# Tuning an antibody Fv against a Pseudomonadaceae HIT domain protein

The target is a HIT domain-containing protein from Pseudomonadaceae, possibly just one domain of it. The site is mostly helical, with a few loop residues.

Target sequence: MSARTIYSGKHIVISHCRDCDIPGYMIISLKRKIFKLEELSSTESAELMKGLAFTERALNTLFSPEKIYIMRISELNHELHFHVFPRYASVTKLYLAEHNERIIDGPFFFSWTRKKFSSSQPEPTQEVLNAQSILTETLNSYFSQSL

Starting Fv: VH: EVKLEESGGGLVQPGGSMKLSCAASGFGFSLFVMDWVRQSPEKGLEWVAEIDSFLNGGAIHYAESVKGRFTVSRDDSKSSVYLQMNSLRAEDTGIYYCSGIKFQYWGQGTLVTVSA VL: QVVLTQSPGIMSASPGEKVTITCSASSSVSSMYWFQQKPGTSPKLWIYSTSILASGVPARFRGSGSGTSYSLTISRMEAEDAATYYCQQKTNGIWTFGGGTKLEIK

Computed backbone of the complex, before any changes:
Amino acid sequence: MSARTIYSGKHIVISHCRDCDIPGYMIISLKRKIFKLEELSSTESAELMKGLAFTERALNTLFSPEKIYIMRISELNHELHFHVFPRYASVTKLYLAEHNERIIDGPFFFSWTRKKFSSSQPEPTQEVLNAQSILTETLNSYFSQSL
Amino acid sequence: EVKLEESGGGLVQPGGSMKLSCAASGFGFSLFVMDWVRQSPEKGLEWVAEIDSFLNGGAIHYAESVKGRFTVSRDDSKSSVYLQMNSLRAEDTGIYYCSGIKFQYWGQGTLVTVSA
Amino acid sequence: QVVLTQSPGIMSASPGEKVTITCSASSSVSSMYWFQQKPGTSPKLWIYSTSILASGVPARFRGSGSGTSYSLTISRMEAEDAATYYCQQKTNGIWTFGGGTKLEIK
Repeated sequence: MSARTIYSGKHIVISHCRDCDIPGYMIISLKRKIFKLEELSSTESAELMKGLAFTERALNTLFSPEKIYIMRISELNHELHFHVFPRYASVTKLYLAEHNERIIDGPFFFSWTRKKFSSSQPEPTQEVLNAQSILTETLNSYFSQSL
Repeated sequence: EVKLEESGGGLVQPGGSMKLSCAASGFGFSLFVMDWVRQSPEKGLEWVAEIDSFLNGGAIHYAESVKGRFTVSRDDSKSSVYLQMNSLRAEDTGIYYCSGIKFQYWGQGTLVTVSA
Repeated sequence: QVVLTQSPGIMSASPGEKVTITCSASSSVSSMYWFQQKPGTSPKLWIYSTSILASGVPARFRGSGSGTSYSLTISRMEAEDAATYYCQQKTNGIWTFGGGTKLEIK
């Protein structure tokens, strides 16, 4: 298990983002090396959708972000993976103040946040570790109940 | 394992003041919202106050019945949340619970009795 | 402030009976929480986000509802289910509880 792994299922791995220190920012990837959605088996598709739904629920239950962005981008890593990105009120406040804005441009908010909170260390911060710990417990419970 | 432990309750006269403390352990306290909830035989459960984490700007909310008299605060370095209660009234009598992570964890409560 | 009215205030059920406890809100709310409490113990989160069972809650429990009308249902009453149940909601940063329903075993 890597230092960033939160949940490892039959077909998916859920990890904390290693490039950005926003607590609870998760990446969902497949154990099998695949590149396109059409390559997913029926069981892989079902587990992936559970992973997306359960990470969204966990974030809302534990941390109460204002929004959750779920994205597939794949510009650097071409293997199939999804970002599950929480937008927190404190980060929103900082964004609006820096840009003298009253509304959020979602795509720009996401890219700005990744640069503003980019990780400078190979080891997880304590806040990331704390988020990983409770997310692991929560996701294990969710997947266990959904059998 | 997650633990929440309230302290500071006791007997106090109407108009008096009291400060409750809640010490937390076993989780990353700074990431989570914390709440105070009280209970009496007459009113059952009554939410009192909430203080959010730094992720959400430390936002604070109070029940109308206590606004202006009670102050909630937190000290993340001590993994503790506090409730300063002033101008206490008989109807403030009850067991005061500390609760964490949107009510997933509860302490055992501390009794506050406001009586002449 | 949203007022939650629970019904009934007290009820009894025999083992195996279906039990329904209702919670009516004075205005529309987005979701409902439910808590179980036994004498001498702290409340326990039982159901959250209207229908999601908290960890360790038996599958015989179900939460449902929307708008102003919510319910907690036990498909088959068991002796250990005897407790007081409270509903709870949040609107504009303010949490409110219902008055509670005491469920007794016959």

Every structure and outcome here comes from a prediction model, so real binding may differ. Numbering is sequential along each chain. Binder residues are marked VH or VL, and unmarked residues belong to the target.

VH faces a hydrophobic patch of Pro23, Phe63, Tyr88, Ala131 and Ile134, bordered by Ser90, Glu127 and Asn130. VL faces Arg57, Tyr142 and Gln145. Each variant is built on the best design so far, the working design, and compared with it.

## VL and the target's C-terminal helix

VL Tyr48Arg replaces a framework tyrosine that hydrogen bonds to Tyr142. The model suggests that affinity ends up far lower than before. It finds no reliable placement for the Fv, so there are no new contacts to read. Arginine can donate hydrogen bonds too, but it probably cannot substitute for a rigid ring, and its charge may sit badly near Arg57.

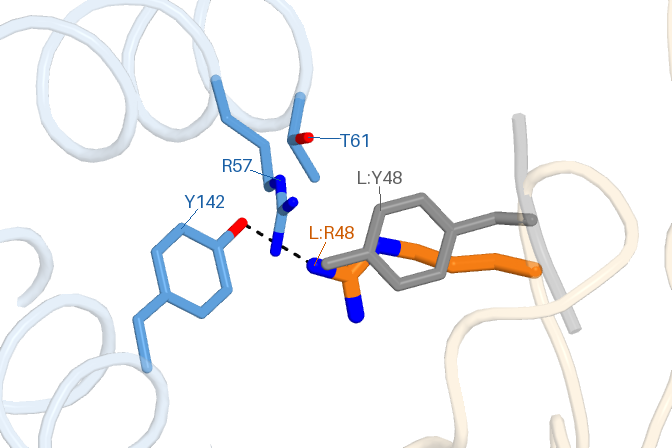
VL Tyr48Arg near Arg57, Thr61 and Tyr142, with the old side chain in gray, the new one in orange and target residues in blue. Only one of the repeated predictions is pictured each time, with dashes for its possible hydrogen bonds; the text goes by what most predictions agree on, which may be fewer bonds.

VL Ser55Ala removes a hydroxyl from a CDR-L2 residue that only grazes Ser141 and Gln145. Computationally, this variant binds comparably to the working design, and it is not kept. The alanine still brushes Gln145. Elsewhere, VH Asn56 gains contact with Ala89, including a hydrogen bond to its backbone, with no net benefit.

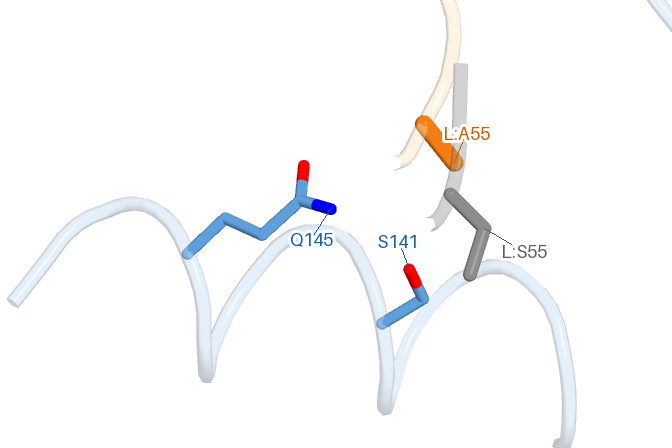
VL Ser55Ala beside Ser141 and Gln145.

VL Ser55Gly takes that same lightly touching side chain away altogether. The prediction has it binding the target no differently, so serine stays. Glycine skims both Ser141 and Gln145. With alanine and glycine equally tolerated, the serine side chain seems to contribute little.

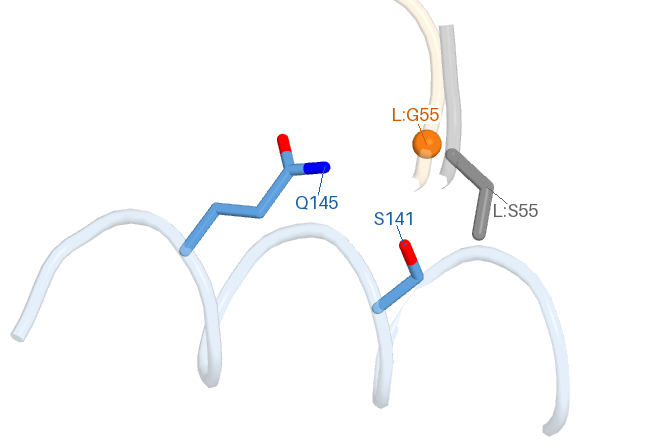
VL Ser55Gly beside Ser141 and Gln145.

## The VH loops near Ser90 and Asn130

VH Phe54Met changes a CDR-H2 residue whose backbone hydrogen bonds to Ser90. With this mutation, the Fv likely ranks below the working design as a binder. The model cannot settle on a bound arrangement. Methionine has the same backbone, so that bond alone does not explain the loss. Perhaps the ring braces the loop or fills space near Glu127 better than a flexible chain.

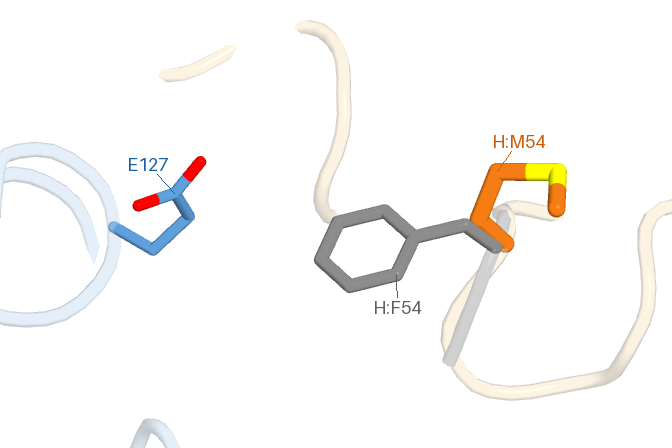
VH Phe54Met next to Glu127.

VH Gly28Ala adds a methyl group in CDR-H1, where the glycine just brushes Asn130. I'd call it a loser for predicted binding. The docking becomes uncertain, and so faint a contact offers no explanation. Glycine can adopt backbone angles that other residues find costly, and this loop may depend on that.

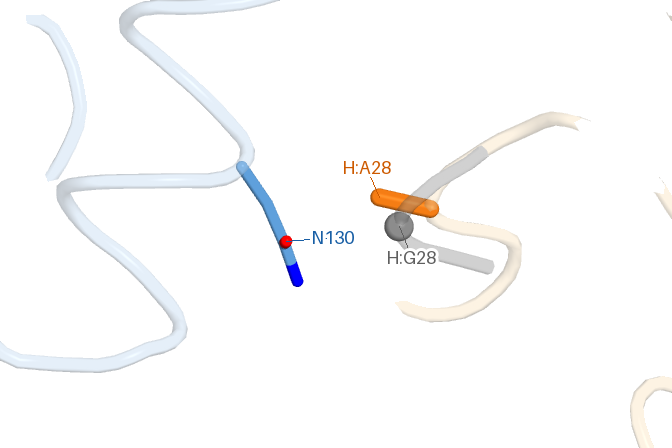
VH Gly28Ala next to Asn130.

VH Asn56Leu replaces a CDR-H2 amide that hydrogen bonds to the backbone of Phe63. Predicted affinity goes sharply down, and no dependable complex emerges. Leucine is about the size of asparagine but has no side-chain donor or acceptor, so it probably covers a polar backbone group without satisfying it.

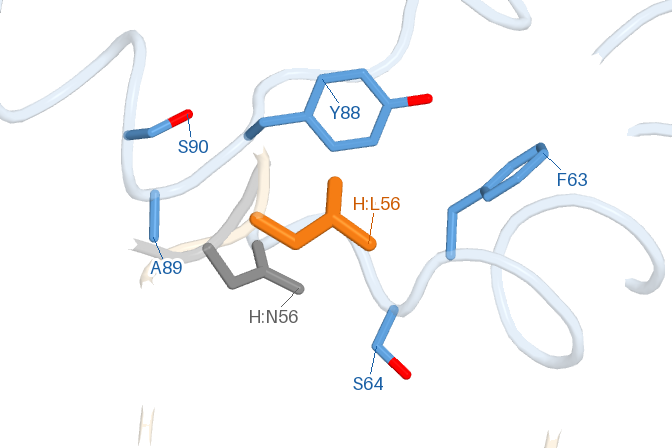
VH Asn56Leu among Phe63, Ser64, Tyr88, Ala89 and Ser90.

VH Gly57Ala adds a methyl to the next residue, which makes only glancing contact with Ser90. The model suggests that this leaves affinity far higher than before, and the variant becomes the working design. The alanine rests against Ser90 and Lys93. It likely fills a small gap, and may also stiffen the loop that carries the neighbouring hydrogen bonds.

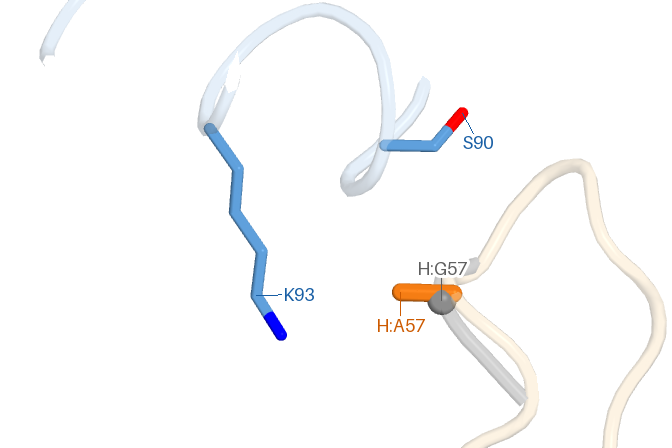
VH Gly57Ala beside Ser90 and Lys93.

VH Leu55Arg changes a leucine that nestles against Pro23, Phe63 and Tyr88 while its backbone hydrogen bonds to Ser90, including a main-chain pairing. Computationally, the variant compares very unfavorably with the working design. Its position on the target is unresolved. A long, charged side chain is probably a poor fit among nonpolar rings, where it would have to shed water with little compensation.

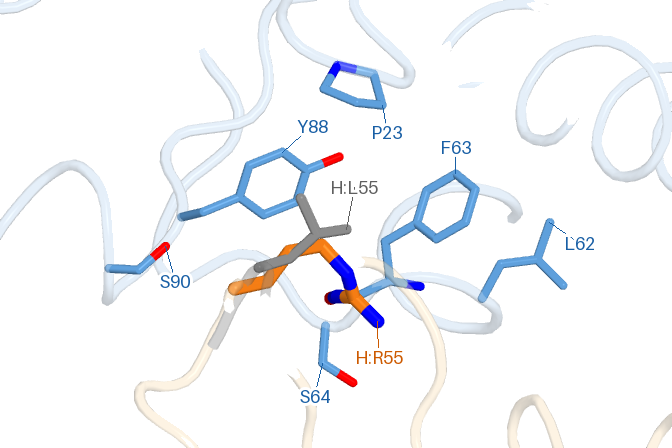
VH Leu55Arg among Pro23, Leu62, Phe63, Ser64, Tyr88 and Ser90.

VH Leu55Thr puts a short, polar, beta-branched residue against the same rings. This mutation is predicted to make the Fv bind far worse. Again the model offers no trustworthy complex. Threonine presumably leaves part of the leucine's space empty while bringing a hydroxyl into greasy surroundings.

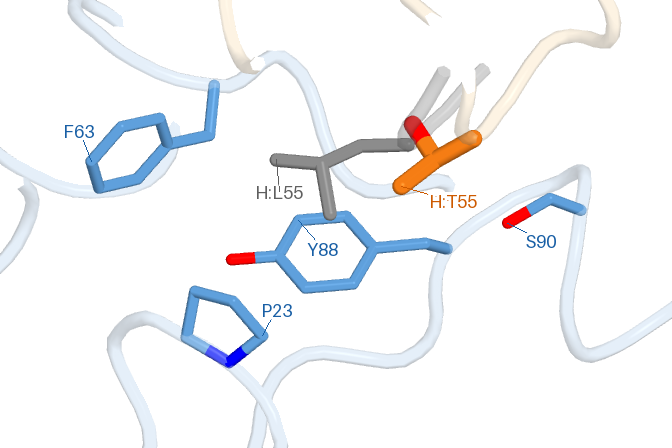
VH Leu55Thr, overlaid on the earlier design's pose, with Pro23, Phe63, Tyr88 and Ser90.

## The Phe63 patch and its rim

VH Leu31Ile moves the branch point of a CDR-H1 side chain that lies against Pro23, Phe63, Asn130 and Ala131. The resulting Fv likely ranks alongside the working design, so leucine stays. Isoleucine trades Pro23 for Glu127 and keeps the rest. Elsewhere, VH Phe32 loses Leu62, VH Leu55 loses Phe63, and the backbone of VL Leu53 gains a hydrogen bond to Gln145. These shifts appear to cancel out.

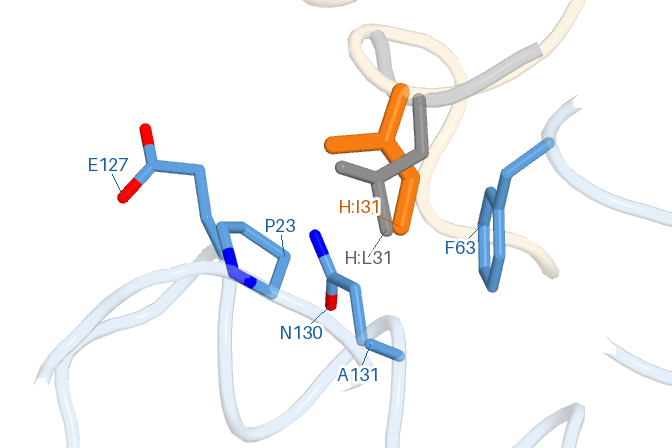
VH Leu31Ile among Pro23, Phe63, Glu127, Asn130 and Ala131.

VH Leu31Val shortens that same side chain by a carbon. Going by the prediction, I'd count this as a loss for binding. Valine touches Phe63, Glu127 and Asn130 but reaches neither Pro23 nor Ala131, and VH Phe32 again loses Leu62. Since isoleucine is also beta-branched and is tolerated, the likely problem is too little bulk to reach Ala131.

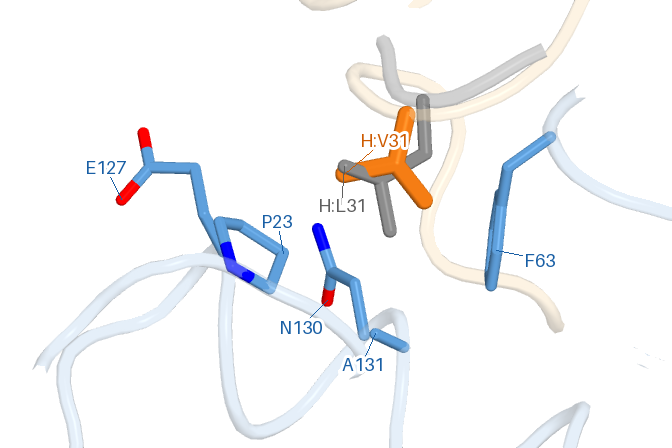
VH Leu31Val among Pro23, Phe63, Glu127, Asn130 and Ala131.

VH Gly28Arg puts a long side chain on the glycine that skims Asn130. Computed affinity comes out down. Yet the arginine both leans on Asn130 and hydrogen bonds to it, so the contacts do not explain the result. Alanine also fares worse here, which suggests that losing glycine costs the loop more than an added contact repays.

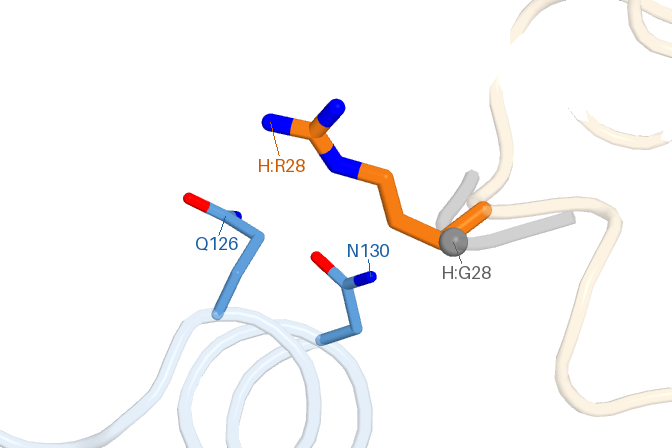
VH Gly28Arg near Gln126 and Asn130.

VH Leu55Val offers Pro23, Phe63 and Tyr88 a smaller side chain that is still nonpolar. The model suggests that affinity is lower than before. Valine keeps Tyr88 and the backbone bonds to Ser90 but loses Pro23 and Phe63. The drop is milder than with threonine, which has a similar shape, or with arginine. This position therefore seems to need both nonpolar character and leucine's reach.

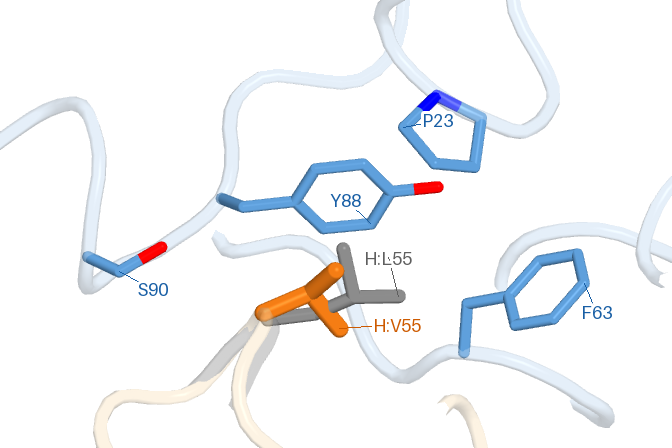
VH Leu55Val among Pro23, Phe63, Tyr88 and Ser90.

## CDR-L2 and CDR-H3

VL Ile52Ala trims a CDR-L2 side chain that rests against Arg57. Computationally, the variant binds unfavorably compared with the working design. Alanine makes no lasting contact with the target. Arginine has a hydrocarbon stem and a flat face that can support nonpolar packing, and the isoleucine probably takes advantage of them.

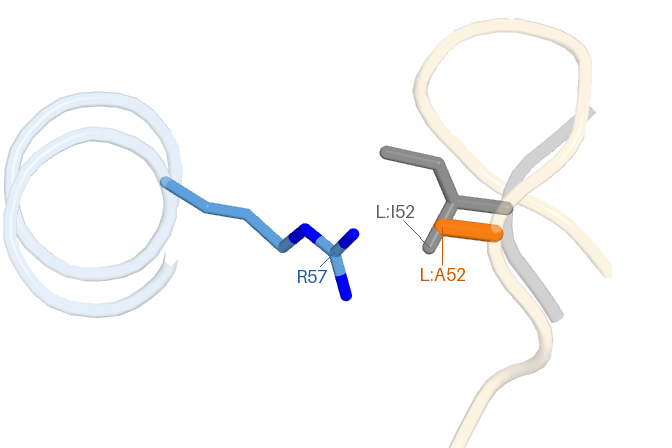
VL Ile52Ala next to Arg57.

VL Leu53Arg puts a charge on a residue that only grazes Gln145. The mutation is predicted to make the Fv bind better, and this variant becomes the working design. The arginine hydrogen bonds to Gln145 through its own backbone, so its charged tip cannot be credited directly. That bond also appears with VH Leu31Ile without a net gain, so it may be only part of the reason. A polar side chain may simply suit this edge of the interface.

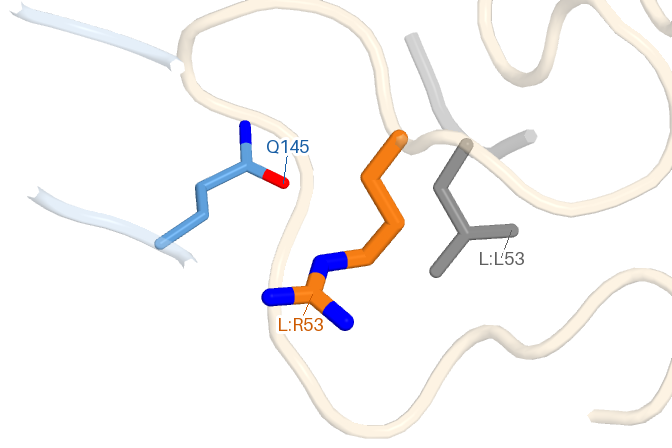
VL Leu53Arg next to Gln145.

VH Lys102Thr shortens a CDR-H3 lysine that hydrogen bonds to Ser64 and to the backbone of Asn60. With this mutation, the Fv likely ranks level with the working design, and lysine is retained. Threonine loses both bonds and only brushes Thr61. Those bonds may be worth little once the lysine has paid for shedding water and holding still.

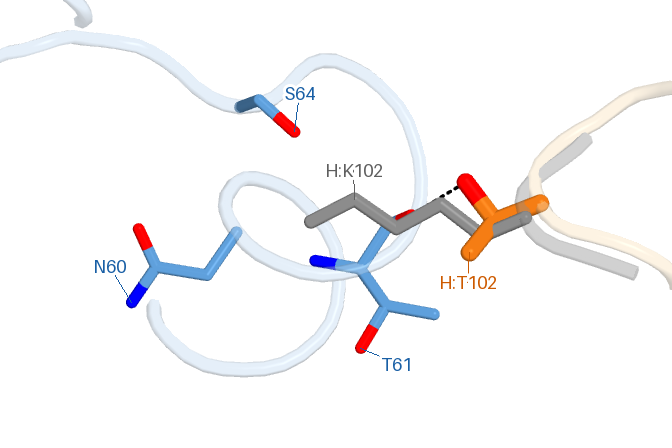
VH Lys102Thr near Asn60, Thr61 and Ser64.

## The whole interface

The best design overall carries VH Gly57Ala and VL Leu53Arg. It is predicted to bind far better than the starting Fv, and the model is confident about its interface.

Final Fv: VH: EVKLEESGGGLVQPGGSMKLSCAASGFGFSLFVMDWVRQSPEKGLEWVAEIDSFLNAGAIHYAESVKGRFTVSRDDSKSSVYLQMNSLRAEDTGIYYCSGIKFQYWGQGTLVTVSA VL: QVVLTQSPGIMSASPGEKVTITCSASSSVSSMYWFQQKPGTSPKLWIYSTSIRASGVPARFRGSGSGTSYSLTISRMEAEDAATYYCQQKTNGIWTFGGGTKLEIK

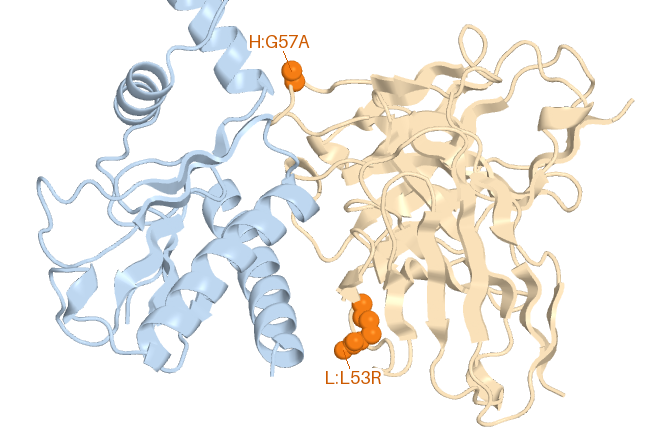
The final complex, with the target in pale blue, the Fv in pale orange and the side chains that differ from the start as orange spheres.

## What the target wants from a binder

The predictions favor full-sized nonpolar side chains around Phe63. That means leucine at VH 55, against Pro23, Phe63 and Tyr88, and leucine or isoleucine at VH 31, reaching Ala131. VH Phe32 also lies against Phe63 and Ile134, though its contribution is untested.

The rest of CDR-H2 appears to matter too. The model prefers phenylalanine at VH 54, where the final design contacts Glu127, and a small methyl at VH 57 against Ser90. At VH 56 it prefers asparagine, which in the final design bonds to the backbones of Phe63, Ser64 and Ala89.

In VL, it favors tyrosine at 48 against Thr61 and Tyr142, isoleucine at 52 against Arg57, and arginine at 53 beside Gln145. VL 55 and VH 102 tolerate the replacements tried.

The predictions argue against shortening the nonpolar contacts at VH 31, VH 55 and VL 52, putting a polar or charged group at VH 55, or making VH 56 greasy. They also disfavor swapping the rings at VH 54 and VL 48 for flexible chains, and replacing VH Gly28, even when the replacement adds a hydrogen bond.